Designing an antibody Fv against GatE

The starting design is an antibody Fv with no reliably predicted position on its target, glutamyl-tRNA(Gln) amidotransferase subunit E (GatE) from environmental samples. All structures and binding effects here come from calculation, not experiment.

Target sequence, possibly a single domain: MQRKGFDVVLLTHEHIIELFELLASNKIPKESLEIIFENIMSGKSETVSRAIESSAVTSINEEDLHMILDKIIQENIELVKRDGLRSIRTLMGISMKEVRGKVSGKIVNELLEEKIKI

Starting design: VH: QVQLVQSGAEVKKPGSSVKVSCKASGGTVSIRGVSWVRQAPGQGLEWMGGISRFTGTANYAQKFQGRVTITADESTSTAYMELSSLRSEDTAVYYCARRLGYYNYYSDGRVDLKVIWGQGTTVTVSS VL: QSALTQPASVSASPGQSITISCTGTSSDIGGYNYVSWYQQHPGKAPKLLIFDVSRRPSGVSHRFSGSKSGNTASLTISGLQAEDEADYYCASYTDKNTYVFGTGTKVTVL

Predicted starting complex, target first:
Amino acid sequence: MQRKGFDVVLLTHEHIIELFELLASNKIPKESLEIIFENIMSGKSETVSRAIESSAVTSINEEDLHMILDKIIQENIELVKRDGLRSIRTLMGISMKEVRGKVSGKIVNELLEEKIKI
Amino acid sequence: QVQLVQSGAEVKKPGSSVKVSCKASGGTVSIRGVSWVRQAPGQGLEWMGGISRFTGTANYAQKFQGRVTITADESTSTAYMELSSLRSEDTAVYYCARRLGYYNYYSDGRVDLKVIWGQGTTVTVSS
Amino acid sequence: QSALTQPASVSASPGQSITISCTGTSSDIGGYNYVSWYQQHPGKAPKLLIFDVSRRPSGVSHRFSGSKSGNTASLTISGLQAEDEADYYCASYTDKNTYVFGTGTKVTVL
């Protein structure tokens, strides 16, 4: 990934190896890679550890994810009752603001759909 | 292991009502999210209605709208289906069923799904 | 809300493959990717074989597969075995936030 203000020279093969080891051991989600790469390439952090801390990248546990999605549904319950699955587009926008970089949008969409459909 | 246990067989006269119960046991699953499905002798499966897990709202198939009422009592972990103005064509086995979804949060959004069925309740409508 | 259309019966010999069709409308099969298939042996409750068009629950044989095109879903049973002799039903989510079953297909193993 390349954007203005990023320097790919700052991203070493040692960073890449460490990140994929963390992915393989389930210590970070794959959705966090872009945020971590940007943190390193912008010069904000020199190490993967500092990039993780500085980006607040953590895996979200199952209970917390369900609590977040249940809260979003409850706060929008009239939309859900009125529109059923058509409410998903709106709920995805809200949900991804809270969980981007921690869990895939595909998983969030599947969970919302299962919670809403009869 | 979650099980759904239904009330016993019923014999009813035309014009009366029947109320079938469906009790969840052996787990922590809410009794909401139960659907009711019937099957007349020698016939196919017919979805009657269900209760939303999160809103508690019941939705019914158009064919049964106005005759069926589906409710849930969380304190007893029991769902109910009541069918009124019974006719001979309402003779069937009535099932409750519930979806249980499973997710893996670290792989490509894969899910598993199980459907738990009650044992069925035979309702016979005859003069 | 008419039942989804399935053939009344399909038969084949052990080891053969069969495909069961399930036809609906844009308000159900055509509009959503929530199609299920159920197997029912005589006197028993249905068993889920396929959900979400093509996904197999854990514990279900790889001999069962599902697909859809337009308003028609299909269940394929490969390597037909004696225990596959049963009734098969499709079901779909609908635009009324309800479900609808197909008419059912009796599979006979010759």

Binder residues are marked VH or VL, and unmarked residues belong to GatE. Numbering is sequential along each chain and follows no antibody scheme. Each trial mutates the working design, the best one so far.

1. Q: VH Gly109 in CDR-H3 and VL Tyr93 in CDR-L3 have no dependable contacts. What happens with VH G109R and VL Y93P? A: The variant ranks lower, so the starting design stays. It also lacks a settled position, leaving no contacts to explain the decline.

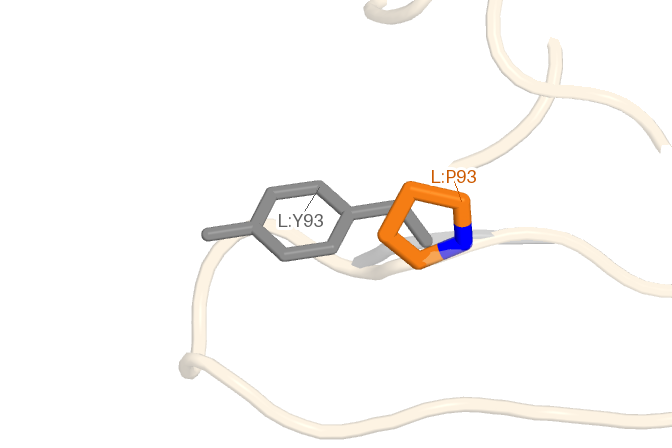
VL Y93P, with no target residue near enough to draw; close-ups show old side chains in gray, new ones in orange and target residues in blue. Here and below, any dashes link polar atoms that lie close in one sampled model; the description keeps to bonds found in a majority of the models.

2. Q: From the same unplaced start, what do VH S52N in CDR-H2 and VH Y105F and L113R in CDR-H3 do? A: They are predicted to strengthen binding, and all three enter the working design. VH Asn52 hydrogen-bonds to the Ile116 backbone, VH Phe105 lies against Glu62, Leu65, Val103, Ile107 and Leu111, and VH Arg113 forms a salt bridge with Glu114. A nonpolar ring plausibly suits that largely hydrophobic patch, as arginine suits the acid, but no mutation can take sole credit.

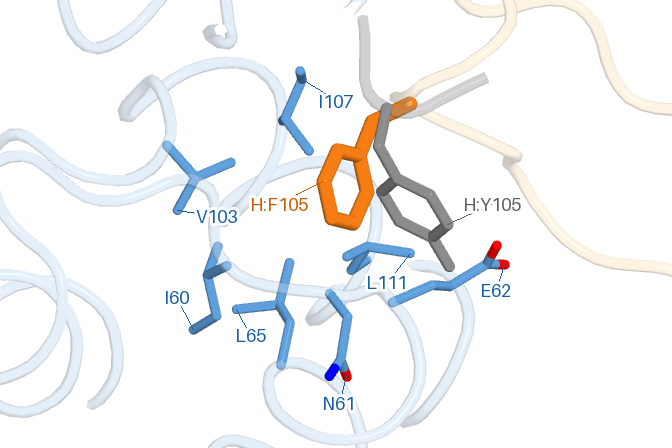
VH Y105F beside target Glu62, Leu65, Val103, Ile107 and Leu111.

3. Q: In CDR-L3, VL Asn97 hydrogen-bonds to the backbone of Ile118, the last target residue. How does VL N97Y fare? A: Predicted affinity is far lower, and the mutation is dropped. The Fv loses its defined position, perhaps because a bulky ring cannot reproduce the small amide's backbone bond.

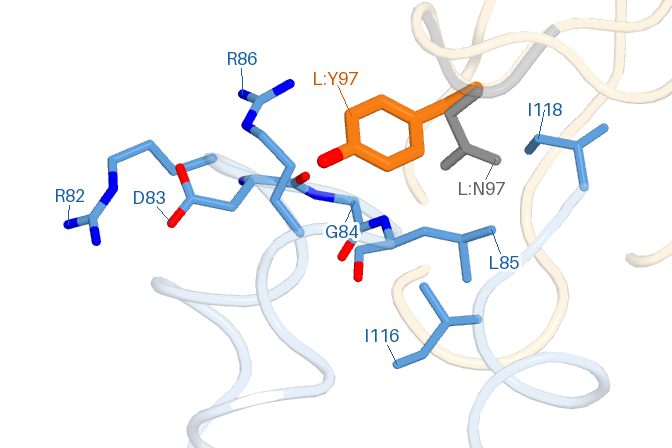
VL N97Y overlaid on the earlier pose, near target Gly84, Leu85 and Ile118.

4. Q: In CDR-H3, VH Arg99 pairs with Glu114 and bonds to the backbone of Lys117 and Ile118, despite the lysine's like charge. VH Tyr102 contacts His66, and VH Phe105 covers the hydrophobic patch. What follows from VH R99Y, Y102D and F105Y? A: The set scores far below the working design and is discarded. No reliable placement remains. Losing the arginine's polar network is a plausible cause, though the other mutations may contribute.

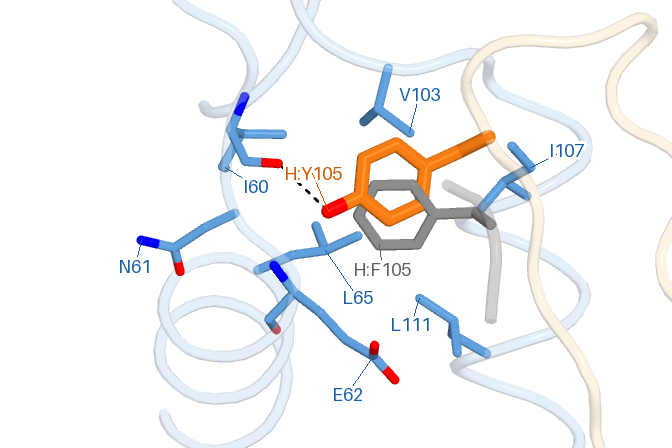
VH F105Y with target Glu62, Leu65, Val103, Ile107 and Leu111.

5. Q: VH Arg113 pairs with Glu114, while VL Tyr93 rests against Leu85 and Lys117. What is the effect of VH R113W with VL Y93R? A: The pair is predicted to impair binding severely and is rejected. The complex becomes uncertain, possibly because one mutation removes a salt bridge while the other brings positive charge near Lys117.

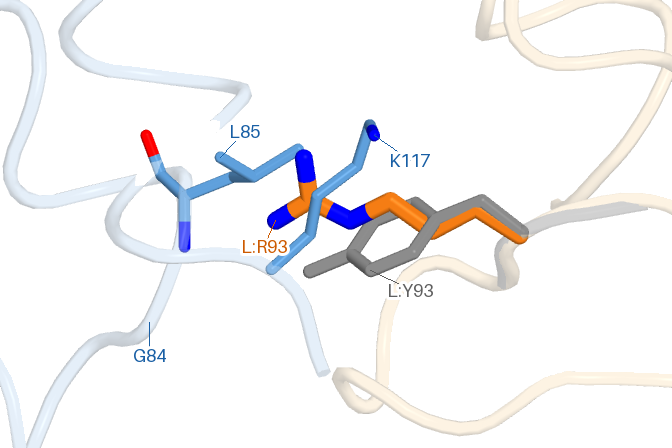
VL Y93R overlaid on the earlier pose, near target Gly84, Leu85 and Lys117.

6. Q: VH Asn104 in CDR-H3 grazes Glu62. VL Tyr34 in CDR-L1 hydrogen-bonds to Glu113 and, like VL Tyr93, contacts Leu85 and Lys117. How do VH N104V, VL Y34D and VL Y93E compare? A: They rank far lower and are left behind. New contacts cannot be assigned. Although acids might attract Lys117, they probably cover Leu85 poorly and may repel Glu113.

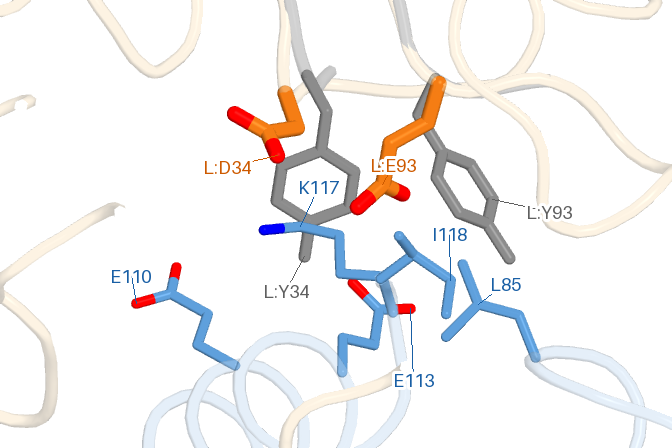
VL Y34D and Y93E overlaid on the earlier pose, near target Leu85, Glu113 and Lys117.

7. Q: In CDR-H2, VH Asn52 bonds to the Ile116 backbone, and VH Phe54 meets Asp70, Ile73 and Lys115. What about VH N52D with F54L? A: Predicted affinity is much lower, so neither is kept. The Fv has no clear placement. Aspartate cannot donate a hydrogen bond as an amide does, and its charge may be costly to bury, but its effect is not separated from the leucine's.

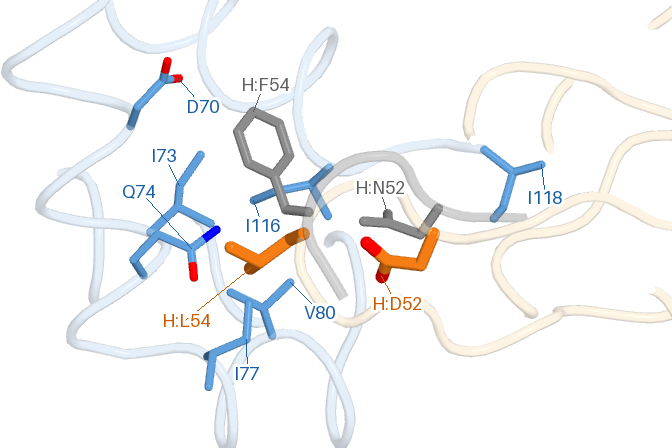
VH N52D and F54L overlaid on the earlier pose, near target Asp70, Ile73 and Ile116.

8. Q: VH Arg53 in CDR-H2 brushes Glu114 and Lys115, VH Gly101 in CDR-H3 brushes Glu114, and VH Arg99 holds that acid and the terminal backbone. What do VH R53K, R99G and G101Y do? A: They are predicted to weaken binding greatly and are dropped. No dependable arrangement emerges. Glycine removes the arginine's side-chain bonds, and tyrosine may crowd Glu114; either could be responsible.

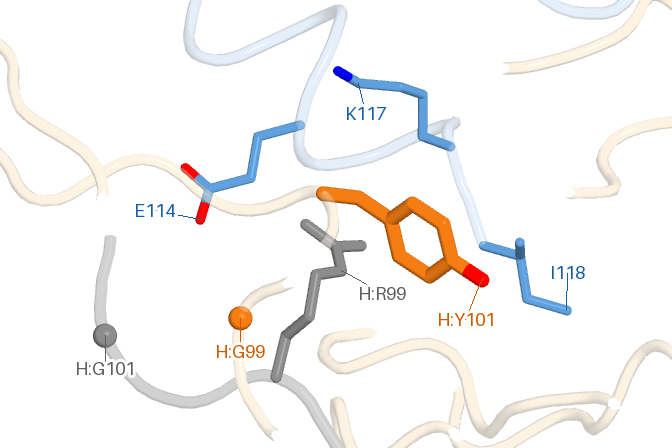
VH R99G and G101Y with target Glu114, Lys117 and Ile118.

9. Q: In CDR-H2, VH Gly50 just reaches Ile118, and VH Asn59 sits against it. Where do VH G50Y and N59I rank? A: Far lower, leaving the working design unchanged. The Fv's position is again unresolved. A ring replacing glycine may fill the space that Ile118 needs.

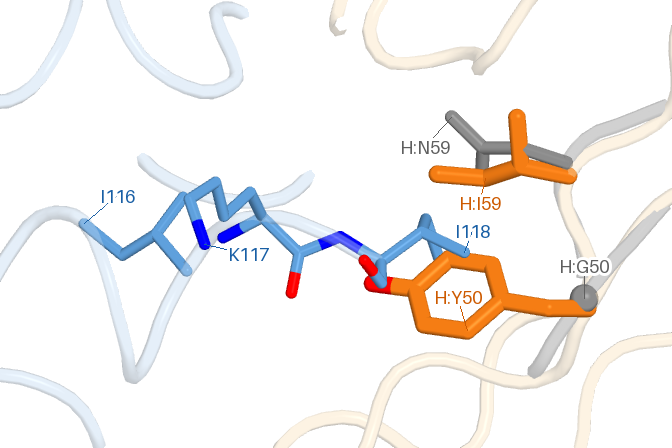
VH G50Y and N59I overlaid on the earlier pose, near target Ile116, Lys117 and Ile118.

10. Q: VH Arg53 skims Glu114 and Lys115, VH Phe54 contacts Asp70, Ile73 and Lys115, and VH Phe105 covers the hydrophobic patch. What comes of VH R53K, F54N and F105D? A: The variant scores about the same and is not adopted. VH Lys53 grazes Glu114, VH Asn54 keeps only Lys115, and VH Asp105 has no lasting contact. VH Tyr106 now meets Ile107, which may compensate. Neither phenylalanine appears indispensable.

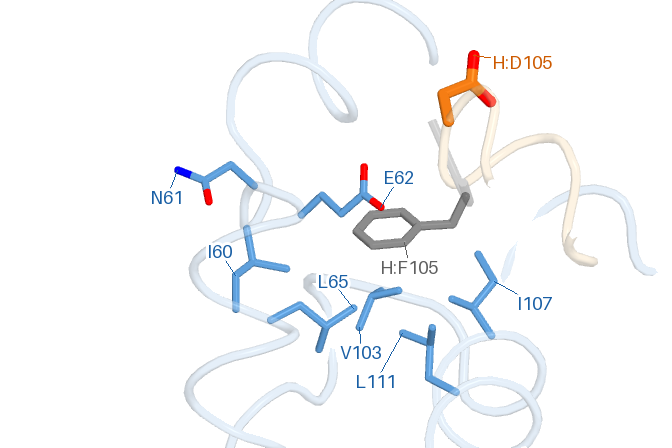
VH F105D with target Glu62, Leu65, Val103, Ile107 and Leu111.

11. Q: VH Tyr103 in CDR-H3 lightly contacts Glu62, Ile107, Glu110 and Leu111. What does VH Y103H change? A: Predicted affinity is essentially level, and tyrosine stays. VH His103 settles against Leu111 and VH Arg53 bonds to the Glu114 backbone, while VH Phe105 loses Val103. These small changes may cancel.

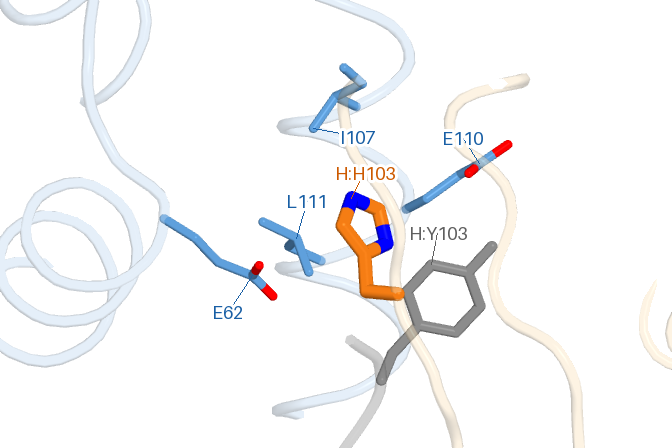
VH Y103H with target Glu62, Ile107, Glu110 and Leu111.

12. Q: VH Gly101 only grazes Glu114. How does VH G101S fare? A: It is predicted to improve binding and joins the working design. The serine presses against Glu114 and hydrogen-bonds to it, while VH Arg99 gains packing with Glu114 and VL Asn97 with Ile118. A small hydroxyl probably gives the acid another partner without displacing the arginines around it.

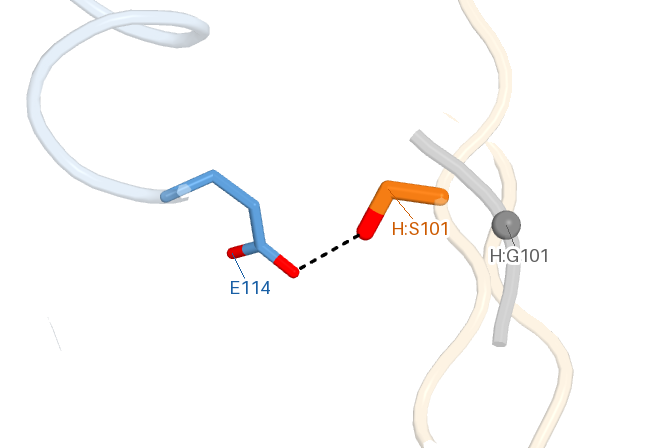
VH G101S beside target Glu114.

13. Q: VH Val111 in CDR-H3 makes glancing contact with Glu110. What happens with VH V111N? A: It scores below the working design, so valine remains. VH Asn111 finds no consistent partner, and VH Asn52 loses a bond to the Lys115 backbone. Valine may help shape the loop, since its slight contact hardly explains the result.

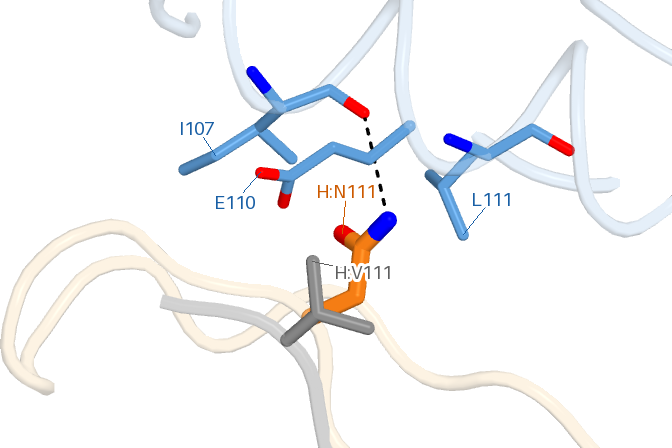
VH V111N, with the old binder overlaid on the new pose, near target Ile107, Glu110 and Leu111.

14. Q: VH Phe54 contacts Asp70, Ile73 and Lys115, and its backbone bonds to Gln74. VL Tyr34 hydrogen-bonds to Glu113 and leans on Lys117. What do VH F54V and VL Y34L yield? A: The pair ranks higher and is carried forward. VH Val54 retains the ring's contacts and adds packing with Gln74. VL Leu34 only skims Leu85, Glu113 and Lys117, VL Tyr93 gains a bond to the Leu85 backbone, and VL Asn97 loses its packing with Ile118. Compact valine may fit the helix more closely, though neither mutation is tested alone.

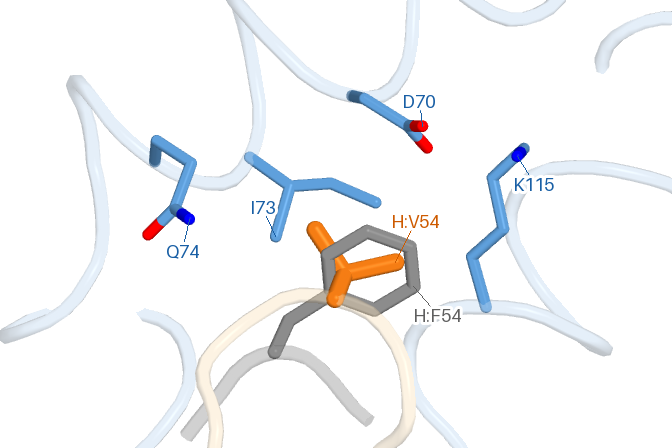
VH F54V with target Asp70, Ile73, Gln74 and Lys115.

15. Q: VH Asn52 bonds to the backbone of Lys115 and Ile116, and VH Tyr103 rests on Glu110 and Leu111. How do VH N52G and Y103K compare? A: They rank about equally and are not retained. VH Gly52 just reaches Ile118, and VH Lys103 brushes Glu62. VH Arg53 loses its salt bridge with Glu114, and VH Val54 its packing with Asp70 and Gln74. New contacts from VH Thr55 to Lys81 and VH Arg99 to Lys117 may offset those losses.

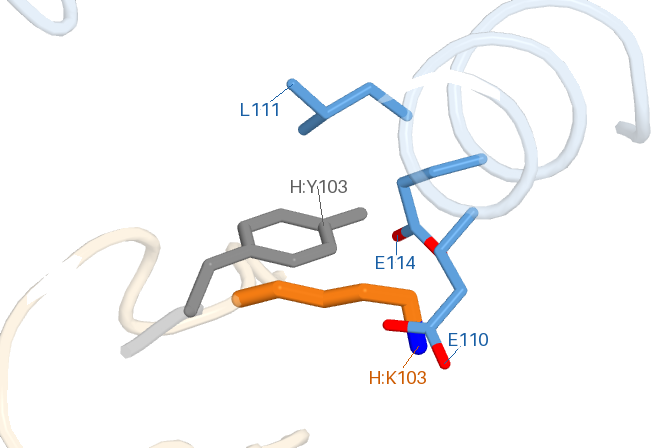
VH Y103K with target Glu110, Leu111 and Glu114.

16. Q: VH Phe105 now contacts Glu62 and Leu65, VL Leu34 skims Leu85, Glu113 and Lys117, and VL Thr98 in CDR-L3 grazes Ile118. What follows from VH F105K, VL L34Y and VL T98L? A: Predicted affinity is lower, and the working design stands. VL Tyr34 recovers its Glu113 bond, but VH Lys105 merely brushes Ser59 and VL Leu98 has no stable contact. The Fv shifts, breaking the links from VH Trp47 to Ile118, VH Asn52 to Lys115 and VH Arg53 to Glu114. That arginine also nears positively charged Lys115, so the shift probably costs more than the restored bond gains.

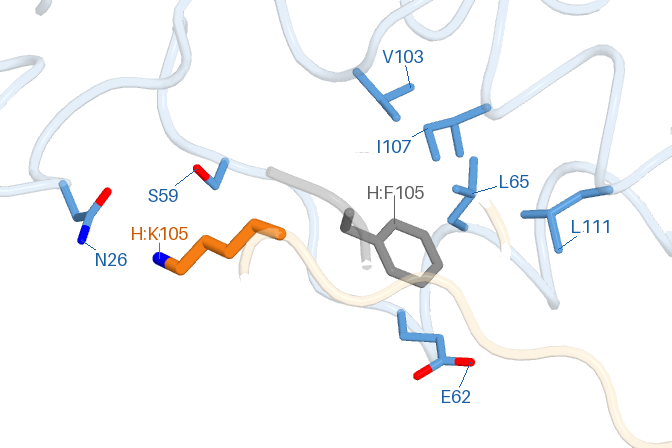
VH F105K with target Ser59, Glu62, Leu65 and Ile107.

The best design comes from trial 14 and carries VH S52N, F54V, G101S, Y105F and L113R with VL Y34L. It ranks far higher than the start, and its interface is predicted with moderate confidence.

Final design: VH: QVQLVQSGAEVKKPGSSVKVSCKASGGTVSIRGVSWVRQAPGQGLEWMGGINRVTGTANYAQKFQGRVTITADESTSTAYMELSSLRSEDTAVYYCARRLSYYNFYSDGRVDRKVIWGQGTTVTVSS VL: QSALTQPASVSASPGQSITISCTGTSSDIGGYNLVSWYQQHPGKAPKLLIFDVSRRPSGVSHRFSGSKSGNTASLTISGLQAEDEADYYCASYTDKNTYVFGTGTKVTVL

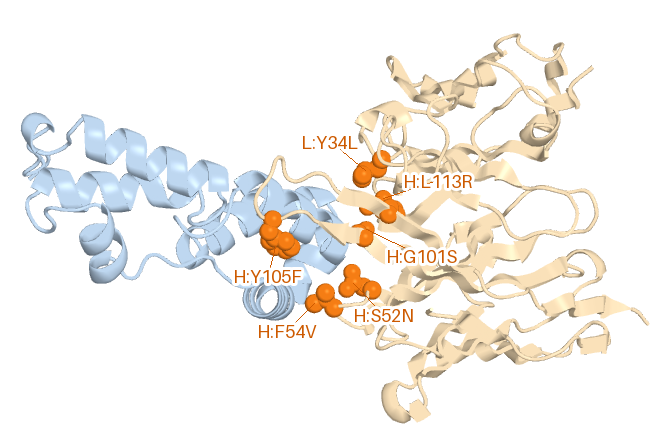
The final complex, with the target pale blue, the binder pale orange and side chains that differ from the start as orange spheres.

The predictions favor a binder that surrounds the end of the target chain, from Glu114 to Ile118. Glu114 takes positive partners, the arginines at VH 53, 99 and 113, plus a small hydrogen-bond donor at VH 101. Ile118 nestles among VH Trp47, VH Asn59 and VL Tyr99, with its backbone held by VH Arg99 and VL Asn97. Aromatic VL Tyr32 and VL Tyr93 cover Leu85.

Around this core, the favored design has an amide at VH 52, aliphatic side chains at VH 54 and VL 34, and rings at VH 103 and 105, though these VH positions accept other residues in some combinations. The predictions argue directly against tyrosine at VL 97 and asparagine at VH 111. Combined mutations also suggest avoiding bulk at VH 50 and 101, charge at VL 93, acids at VH 52 and VL 34, and the loss of VH Arg99 or VH Arg113.